Student: The target is a GIY-YIG domain-containing protein from Bacteroidota, with this sequence: MSVCYIIFSPSLNKFYTGITQEPVHIRIEKHNKHQYGAHRFTAKATDWELYLLLEAQSYSHARRMELKIKKMKSAKFIRDLKENLDLQSLLIQQTI

The starting antibody Fv, numbered sequentially along each chain, is: VH: EVTLKESGPALVKPTQTLTLTCTFSGFSLNSNRIKVGWIRQPPGKALEWLANINVNDKKWYNPSLKNRLTISKDTSKNQVVLTMTNMDPVDTATYYCARDTTYRIDVWGQGTMVTVSS VL: DIQMTQSPSSLSASVGDRVTITCLASEDIYGLLAWYQQKPGKAPKLLIYAAALLESGVPSRFSGSGSGTDYTLTISSLQPEDFATYYCQQGLLYPLTFGGGTKVEIK

In silico complex, binder last:
């Protein structure tokens, strides 16, 4: 199962968007243990928690969702996305 | 075929409580993505959304009218009911029942004209 | 609340004209915008949803465009049956809000 996920760090007050085919909680644990390298943005915190999970039809679909979310460069967009199921559906549909 | 039909009084006196019933057919409230709700339109004026309800009894109200509105449903009768308290002549409008689904309000009832006058 | 400012409030045009109606949202609504047609004495009818998607059964002369805060409904060749009032509506935040309407009159 391919997913696009958004995680939030309360200590940094920052979001991070990624994709994975593994269980997302395993992926978040790896972020919190800095298993992707000390130079990575997510290595700046150990308190990453799942904010939003979007199921994709394929890895390529997950990647297109990730890219669209990152291009917005907007915490407000991420918060609106969490709160509005129609916005989530629109993002999913536009990136198939 | 999906239809919605509004019923209720055509004339209400100031301070009285309005009760409108929407009876719908051709679909059921069986998904949290489907909402049934109410929109009104004063004569010659723009549309104003009032309230929505979904299958899980989650309710949304226009905050400008929140203390006056109650929405409820009776799934056994395919009905949604709006109650609006303390009616005033400015509340004179056509009241529409409508289905709100993913991205859009896709089906509207014919509307019922409610006049608030002494 | 998201305010929807619709312009013009009215217009007159001839059959065959290209008609453009605009709608401005007070904040980014990410394309969660619908357009409705309303004829006198009738309920509104959905034309366009998600800014640009045509509802089933709506003639192809109707189209929607826009992003962010700026949205447009276009009628490419106005027909006599298009005499109506048109409303935009944002679907991002409750309360759902509508534009003030644009009355289209056929000369």
């Amino acid at each position: 199962m391919s997913v696009c996920y958004i995680i939030f760090s309360p200590s940094l007050n920052k979001f991070y968007t990624g994709i994975t085919q593994e269980p997302v909680h395993i992926r978040i644990e790896k972020h919190n243990k800095h298993q992707y390298g000390a130079h990575r943005f997510t290595a700046k915190a150990t308190d990453w928690e799942l904010y939003l999970l979007l199921e994709a039809q394929s890895y390529s679909h997950a990647r297109r969702m990730e890219l669209k979310i990152k291009k917005m460069k907007s915490a407000k967009f991420i918060r609106d996305l969490k709160e509005n199921l129609d916005l989530q559906s629109l993002l999913i549909q536009q990136t198939i | 075929e999906v239809t919605l039909k509004e019923s209720g009084p055509a004339l209400v006196k100031p301070t009285q409580t309005l009760t409108l019933t929407c009876t719908f057919s051709g679909f059921s409230l069986n998904s949290n993505r489907i909402k049934v709700g109410w929109i009104r339109q004063p004569p010659g004026k723009a549309l104003e959304w009032l309230a929505n309800i979904n299958v899980n009894d989650k309710k949304w109200y226009n905050p400008s009218l929140k203390n006056r509105l109650t929405i409820s449903k009776d799934t056994s009768k395919n009905q949604v009911v709006l109650t609006m308290t303390n009616m005033d002549p400015v509340d004179t409008a056509t009241y529409y029942c409508a289905r709100d689904t993913t991205y859009r309000i896709d089906v509207w009832g014919q509307g019922t004209m409610v006049t608030v006058s002494s | 609340d998201i305010q929807m400012t619709q312009s013009p409030s009215s217009l007159s045009a001839s059959v065959g004209d290209r008609v453009t109606i605009t709608c401005l949202a007070s904040e980014d609504i990410y394309g969660l915008l619908a357009w409705y047609q309303q004829k006198p004495g009738k309920a509104p009818k959905l034309l366009i949803y998600a800014a640009a998607l045509l509802e089933s059964g709506v003639p192809s002369r109707f189209s929607g465009s826009g992003s962010g805060t700026d949205y447009t409904l276009t009628i490419s060749s106005l027909q006599p049956e298009d005499f109506a009032t048109y409303y935009c509506q944002q679907g991002l935040l409750y309360p759902l809000t509508f534009g003030g309407g644009t009355k289209v009159e056929i000369k």

Tutor: All structures and binding effects here are computed, not measured.

Student: What happens with light-chain G31Y and L92T?

Tutor: The variant is predicted to bind far worse, so the start remains the parent, meaning the best design so far. In the parent, light-chain Gly31 grazes target Leu90, while light-chain Leu92 rests against target Asp80 and Asn84, its backbone hydrogen-bonding to the latter. The variant cannot be placed reliably. Tyrosine may need more room than glycine leaves, but either swap could be responsible.

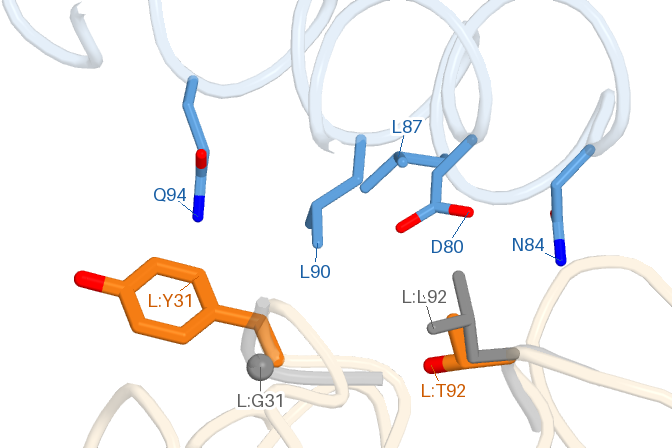
Light-chain G31Y and L92T are overlaid on the parent's pose, with old side chains gray, new ones orange, and target residues, including Asp80, Asn84 and Leu90, blue. These views use one predicted model apiece and draw its polar contacts as dashes; only those that persist from model to model count as bonds in the text.

Student: How about light-chain Y30R with G91A?

Tutor: The modelled interaction gets much weaker. Light-chain Tyr30 nestles against target Met72, Phe77, Asp80 and Leu87 and hydrogen-bonds to Asp80, while the backbone of light-chain Gly91 bonds to target Asn84. The new contacts are uncertain. Charged arginine may suit that largely hydrophobic patch poorly, and alanine could restrict a backbone shape that glycine allows.

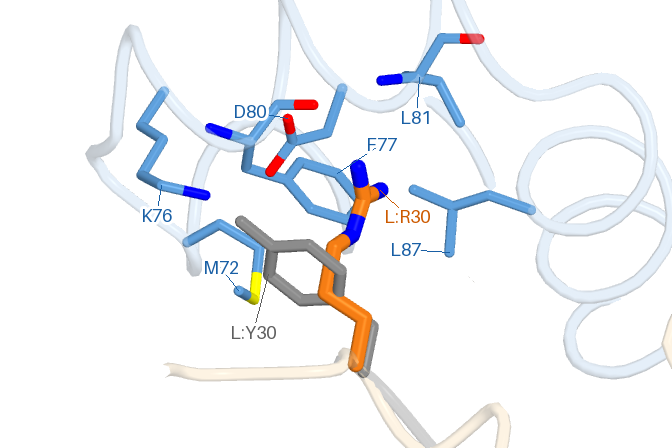
Light-chain Y30R is overlaid on the parent's pose beside target Met72, Phe77, Asp80 and Leu87.

Student: And heavy-chain Y103E with light-chain L92Y?

Tutor: That pair is strongly disfavored by the calculation. Heavy-chain Tyr103 lies along a target helix at Asp86, Ser89 and Leu90. Its backbone hydrogen-bonds to Asp86, and its side chain to the backbone of the other two. No dependable pose emerges for the variant. Glutamate might be repelled by target Asp86, or tyrosine might crowd the site of light-chain Leu92.

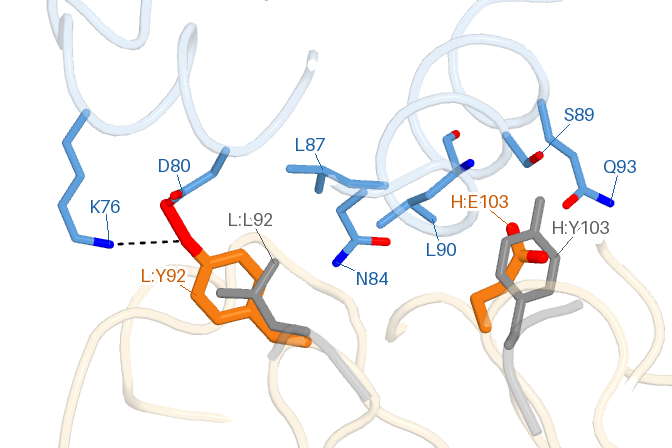
Heavy-chain Y103E and light-chain L92Y appear with target Asp80, Asn84, Ser89 and Leu90.

Student: What do light-chain D28L and L32V do?

Tutor: The modelled interface deteriorates sharply. Light-chain Asp28 only brushes target Met72, whereas light-chain Leu32 sits against target Asp86, Leu87 and Leu90. The shorter valine may fail to reach that surface, though the variant's placement is unreliable and the swaps cannot be separated.

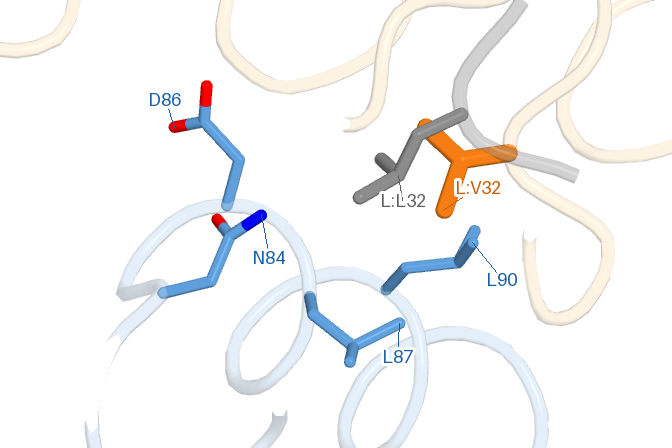
Light-chain L32V is shown with target Asp86, Leu87 and Leu90.

Student: Suppose the step is light-chain Y30L with L92Y?

Tutor: Predicted binding is far worse, with no trustworthy pose. Leucine keeps light-chain position 30 hydrophobic, but lacks the ring and the hydroxyl that bonds to target Asp80. That loss could matter, as could the larger side chain beside target Asn84.

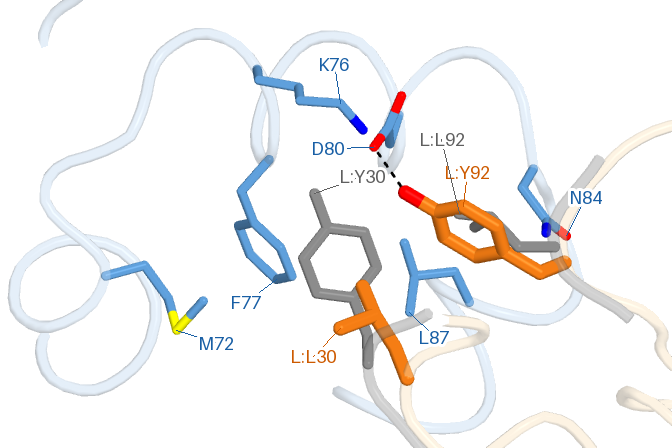
Light-chain Y30L and L92Y are drawn with target Met72, Phe77, Asp80 and Asn84.

Student: What about heavy-chain T102I and Y103L?

Tutor: Predicted binding is about the same, so the parent stays. Heavy-chain Ile102 skims target Asp86 and Ser89, as threonine does. Heavy-chain Leu103 keeps the packing and backbone hydrogen bond with target Asp86, but gives up tyrosine's contacts with target Ser89 and Leu90. Heavy-chain Arg33 also loses its bond to target Ser89. The retained Asp86 contacts may therefore be the more important ones.

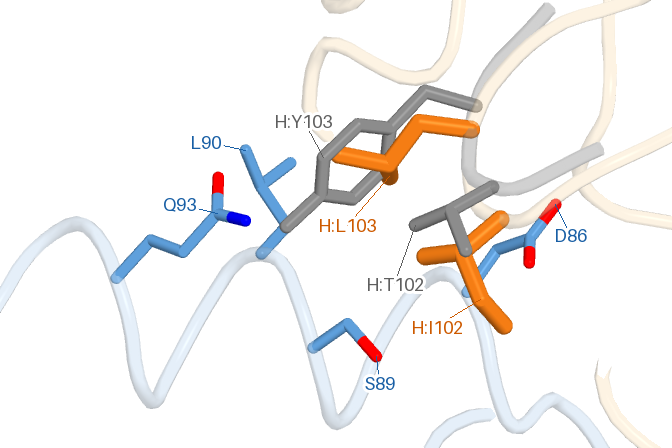
Heavy-chain T102I and Y103L appear beside target Asp86, Ser89 and Leu90.

Student: How do light-chain G91F and L92I fare?

Tutor: The modelled interaction gets weaker. Both original residues hydrogen-bond to target Asn84 through their backbones. A bulky ring followed by a side chain that branches near the backbone could distort this loop, but the variant's pose is too uncertain to tell.

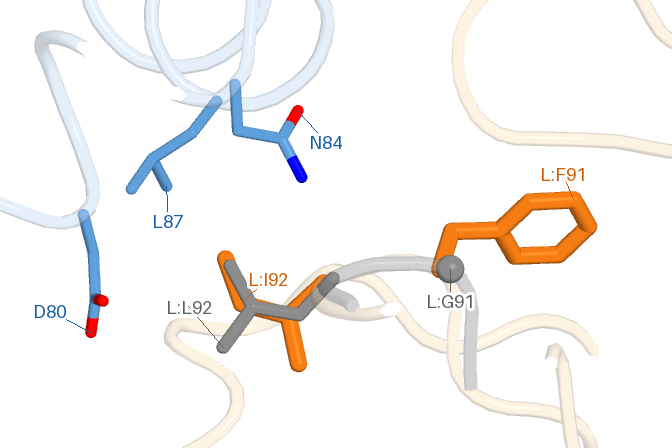
Light-chain G91F and L92I are shown with target Asp80, Asn84 and Leu87.

Student: And light-chain L92Q alone?

Tutor: Modelled binding is essentially unchanged, and the swap is not kept. Glutamine loses leucine's packing against target Asp80 and Asn84, but retains the backbone bond to Asn84 and adds a side-chain bond to it. The polar contact plausibly offsets the lost packing.

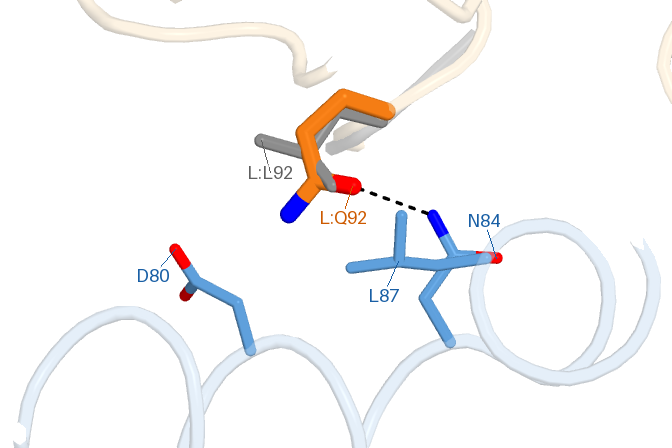
Light-chain L92Q is drawn beside target Asp80, Asn84 and Leu87.

Student: What does light-chain L32F do?

Tutor: It is predicted to bind far worse. Leucine fits against target Asp86, Leu87 and Leu90, whereas phenylalanine leaves the complex without a reliable arrangement. Both are hydrophobic, so this single swap suggests that size and shape matter here.

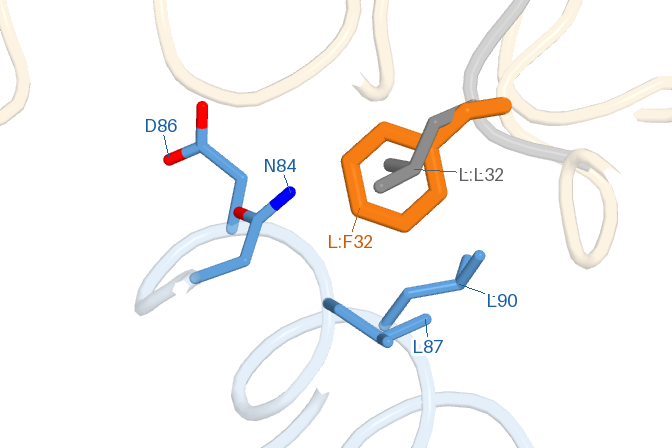
Light-chain L32F appears with target Asp86, Leu87 and Leu90.

Student: How about heavy-chain Y103L with light-chain L93K?

Tutor: The modelled interface improves, and this becomes the parent. Light-chain Leu93 only grazes target Asn84, but lysine forms a salt bridge with target Asp80, despite lying near the positive target Lys76. Light-chain Tyr30 gains a hydrogen bond to that Lys76. Heavy-chain Leu103 again keeps only the contacts with target Asp86. Since Y103L makes little difference alongside T102I, the salt bridge is a plausible explanation, though no variant isolates it.

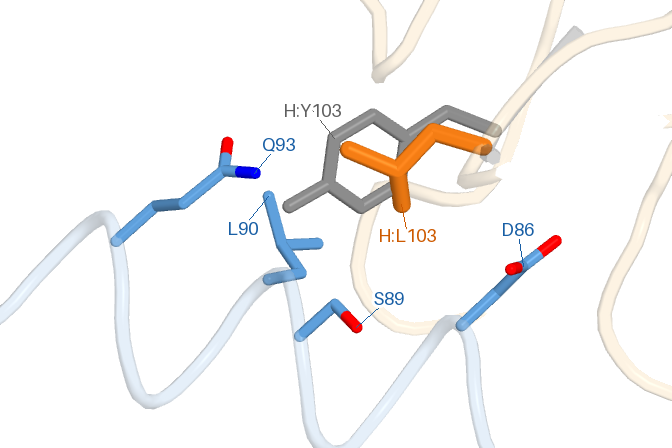
Heavy-chain Y103L is shown with target Asp86, Ser89 and Leu90.

Student: On that parent, what do light-chain Y30M and L32Y give?

Tutor: They are heavily disfavored by the calculation, and their contacts cannot be assigned with confidence. Methionine cannot reproduce the hydrogen bonds from light-chain Tyr30 to target Lys76 and Asp80. Tyrosine at light-chain position 32 may, like phenylalanine, be too bulky against target Leu87 and Leu90.

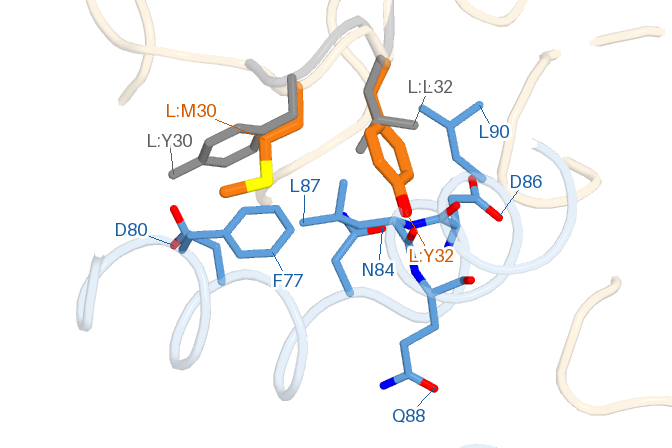
Light-chain Y30M and L32Y are overlaid on the parent's pose near target Phe77, Asp80, Leu87 and Leu90.

Student: And heavy-chain N32I?

Tutor: The variant is predicted to bind better, so the swap carries forward. Asparagine makes only glancing contact with target Leu85, while isoleucine settles against it. Covering a hydrophobic side chain with another likely accounts for the gain.

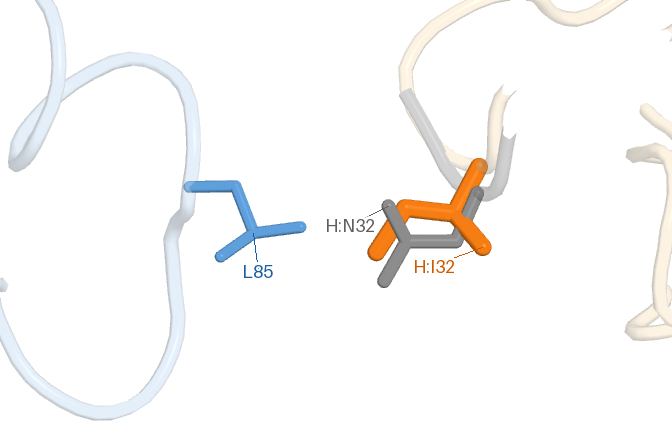
Heavy-chain N32I is drawn beside target Leu85.

Student: What comes of heavy-chain T101Q and T102L?

Tutor: The modelled interaction gets much weaker. Heavy-chain Gln101 loses threonine's light touch on target Asp86. Heavy-chain Leu102 sits more closely against target Asp86 and Ser89, and heavy-chain Leu103 now reaches target Leu90. However, the Leu103 backbone loses its hydrogen bond to Asp86, and heavy-chain Arg33 loses its bond to the backbone of target Leu85. The added packing apparently cannot make up for these losses.

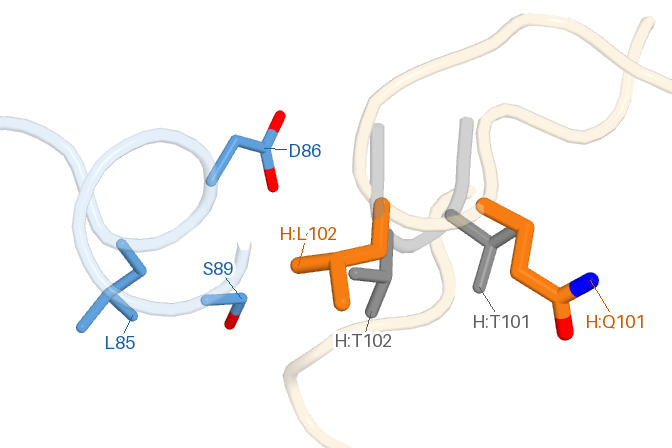
Heavy-chain T101Q and T102L appear with target Leu85, Asp86 and Ser89.

Student: What about the step with light-chain A52D and L53R?

Tutor: It is favored by the calculation, and both swaps join the parent. Neither original residue touches the target consistently, nor does the new light-chain Asp52. Light-chain Arg53, however, hydrogen-bonds to target Gln93. Its long polar side chain may extend the interface, though an indirect effect of the aspartate remains possible.

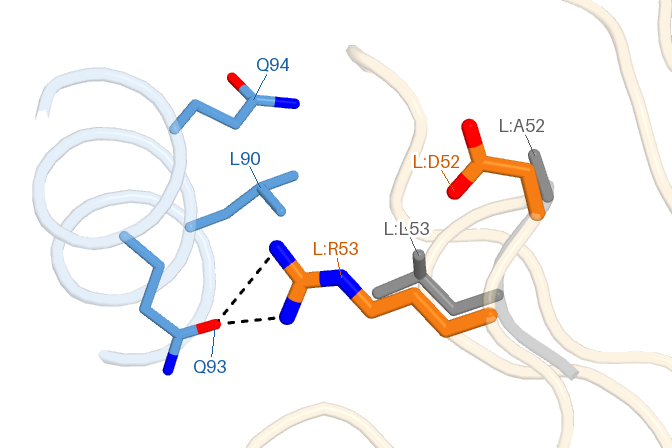
Light-chain A52D and L53R are shown with target Leu90, Gln93 and Gln94.

Student: How does light-chain A50K fare?

Tutor: The modelled interface deteriorates greatly, so the parent stays. Alanine just brushes target Leu90, while lysine forms a salt bridge with target Asp86. Light-chain Glu27 and Asp28 gain contacts with target Lys76, and heavy-chain Asp100 no longer lies near the like-charged target Asp86. Yet heavy-chain Leu103 loses its backbone bond to that aspartate, and heavy-chain Arg33 its bond to target Ser89. Lysine may displace the heavy-chain loop, at a cost greater than its gains.

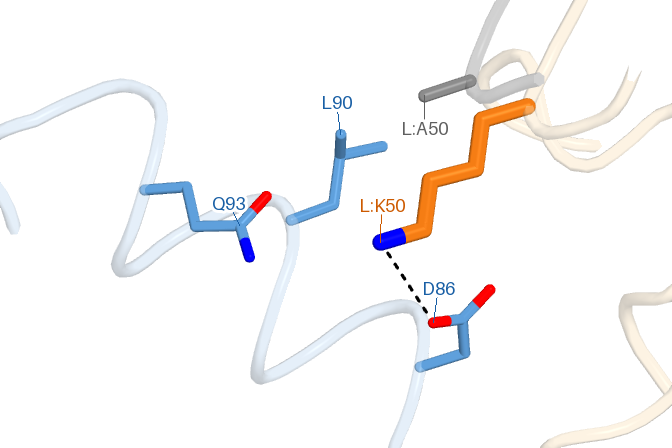
Light-chain A50K is drawn with target Asp86, Leu90 and Gln93.

Student: Which design is best overall?

Tutor: The one with heavy-chain N32I and Y103L and light-chain A52D, L53R and L93K. It is predicted to bind far better than the start, and its interface is modelled with confidence. Its sequence is: VH: EVTLKESGPALVKPTQTLTLTCTFSGFSLNSIRIKVGWIRQPPGKALEWLANINVNDKKWYNPSLKNRLTISKDTSKNQVVLTMTNMDPVDTATYYCARDTTLRIDVWGQGTMVTVSS VL: DIQMTQSPSSLSASVGDRVTITCLASEDIYGLLAWYQQKPGKAPKLLIYAADRLESGVPSRFSGSGSGTDYTLTISSLQPEDFATYYCQQGLKYPLTFGGGTKVEIK

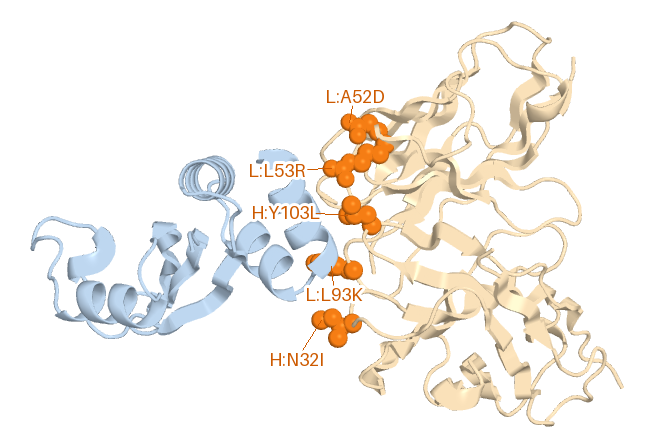
The whole final complex shows the target in pale blue and the binder in pale orange, with side chains that differ from the start as orange spheres.

Student: What does this target want from a binder?

Tutor: The predictions favor a close fit to its mostly helical surface. Light-chain position 30 suits tyrosine, which covers target Met72, Phe77 and Leu87 and bonds to target Asp80. Light-chain position 32 suits a leucine-sized hydrophobe against target Leu87 and Leu90.

They also favor keeping the backbone hydrogen bonds from light-chain positions 91 and 92 to target Asn84, with glycine followed by leucine or glutamine, and from heavy-chain position 103 to target Asp86, with tyrosine or leucine.

Around that core, heavy-chain position 32 benefits from hydrophobic isoleucine against target Leu85. The favored designs also pair light-chain Lys93 with target Asp80 and light-chain Arg53 with target Gln93, though each arrives with another swap.

The calculations argue against an aromatic ring at light-chain position 32 and lysine at light-chain position 50. From paired swaps alone, they also caution against replacing light-chain Tyr30, Gly31 or Gly91. Avoid adding packing or a salt bridge at the expense of the heavy-chain backbone bond to target Asp86, since both variants that make that trade are predicted to bind far worse.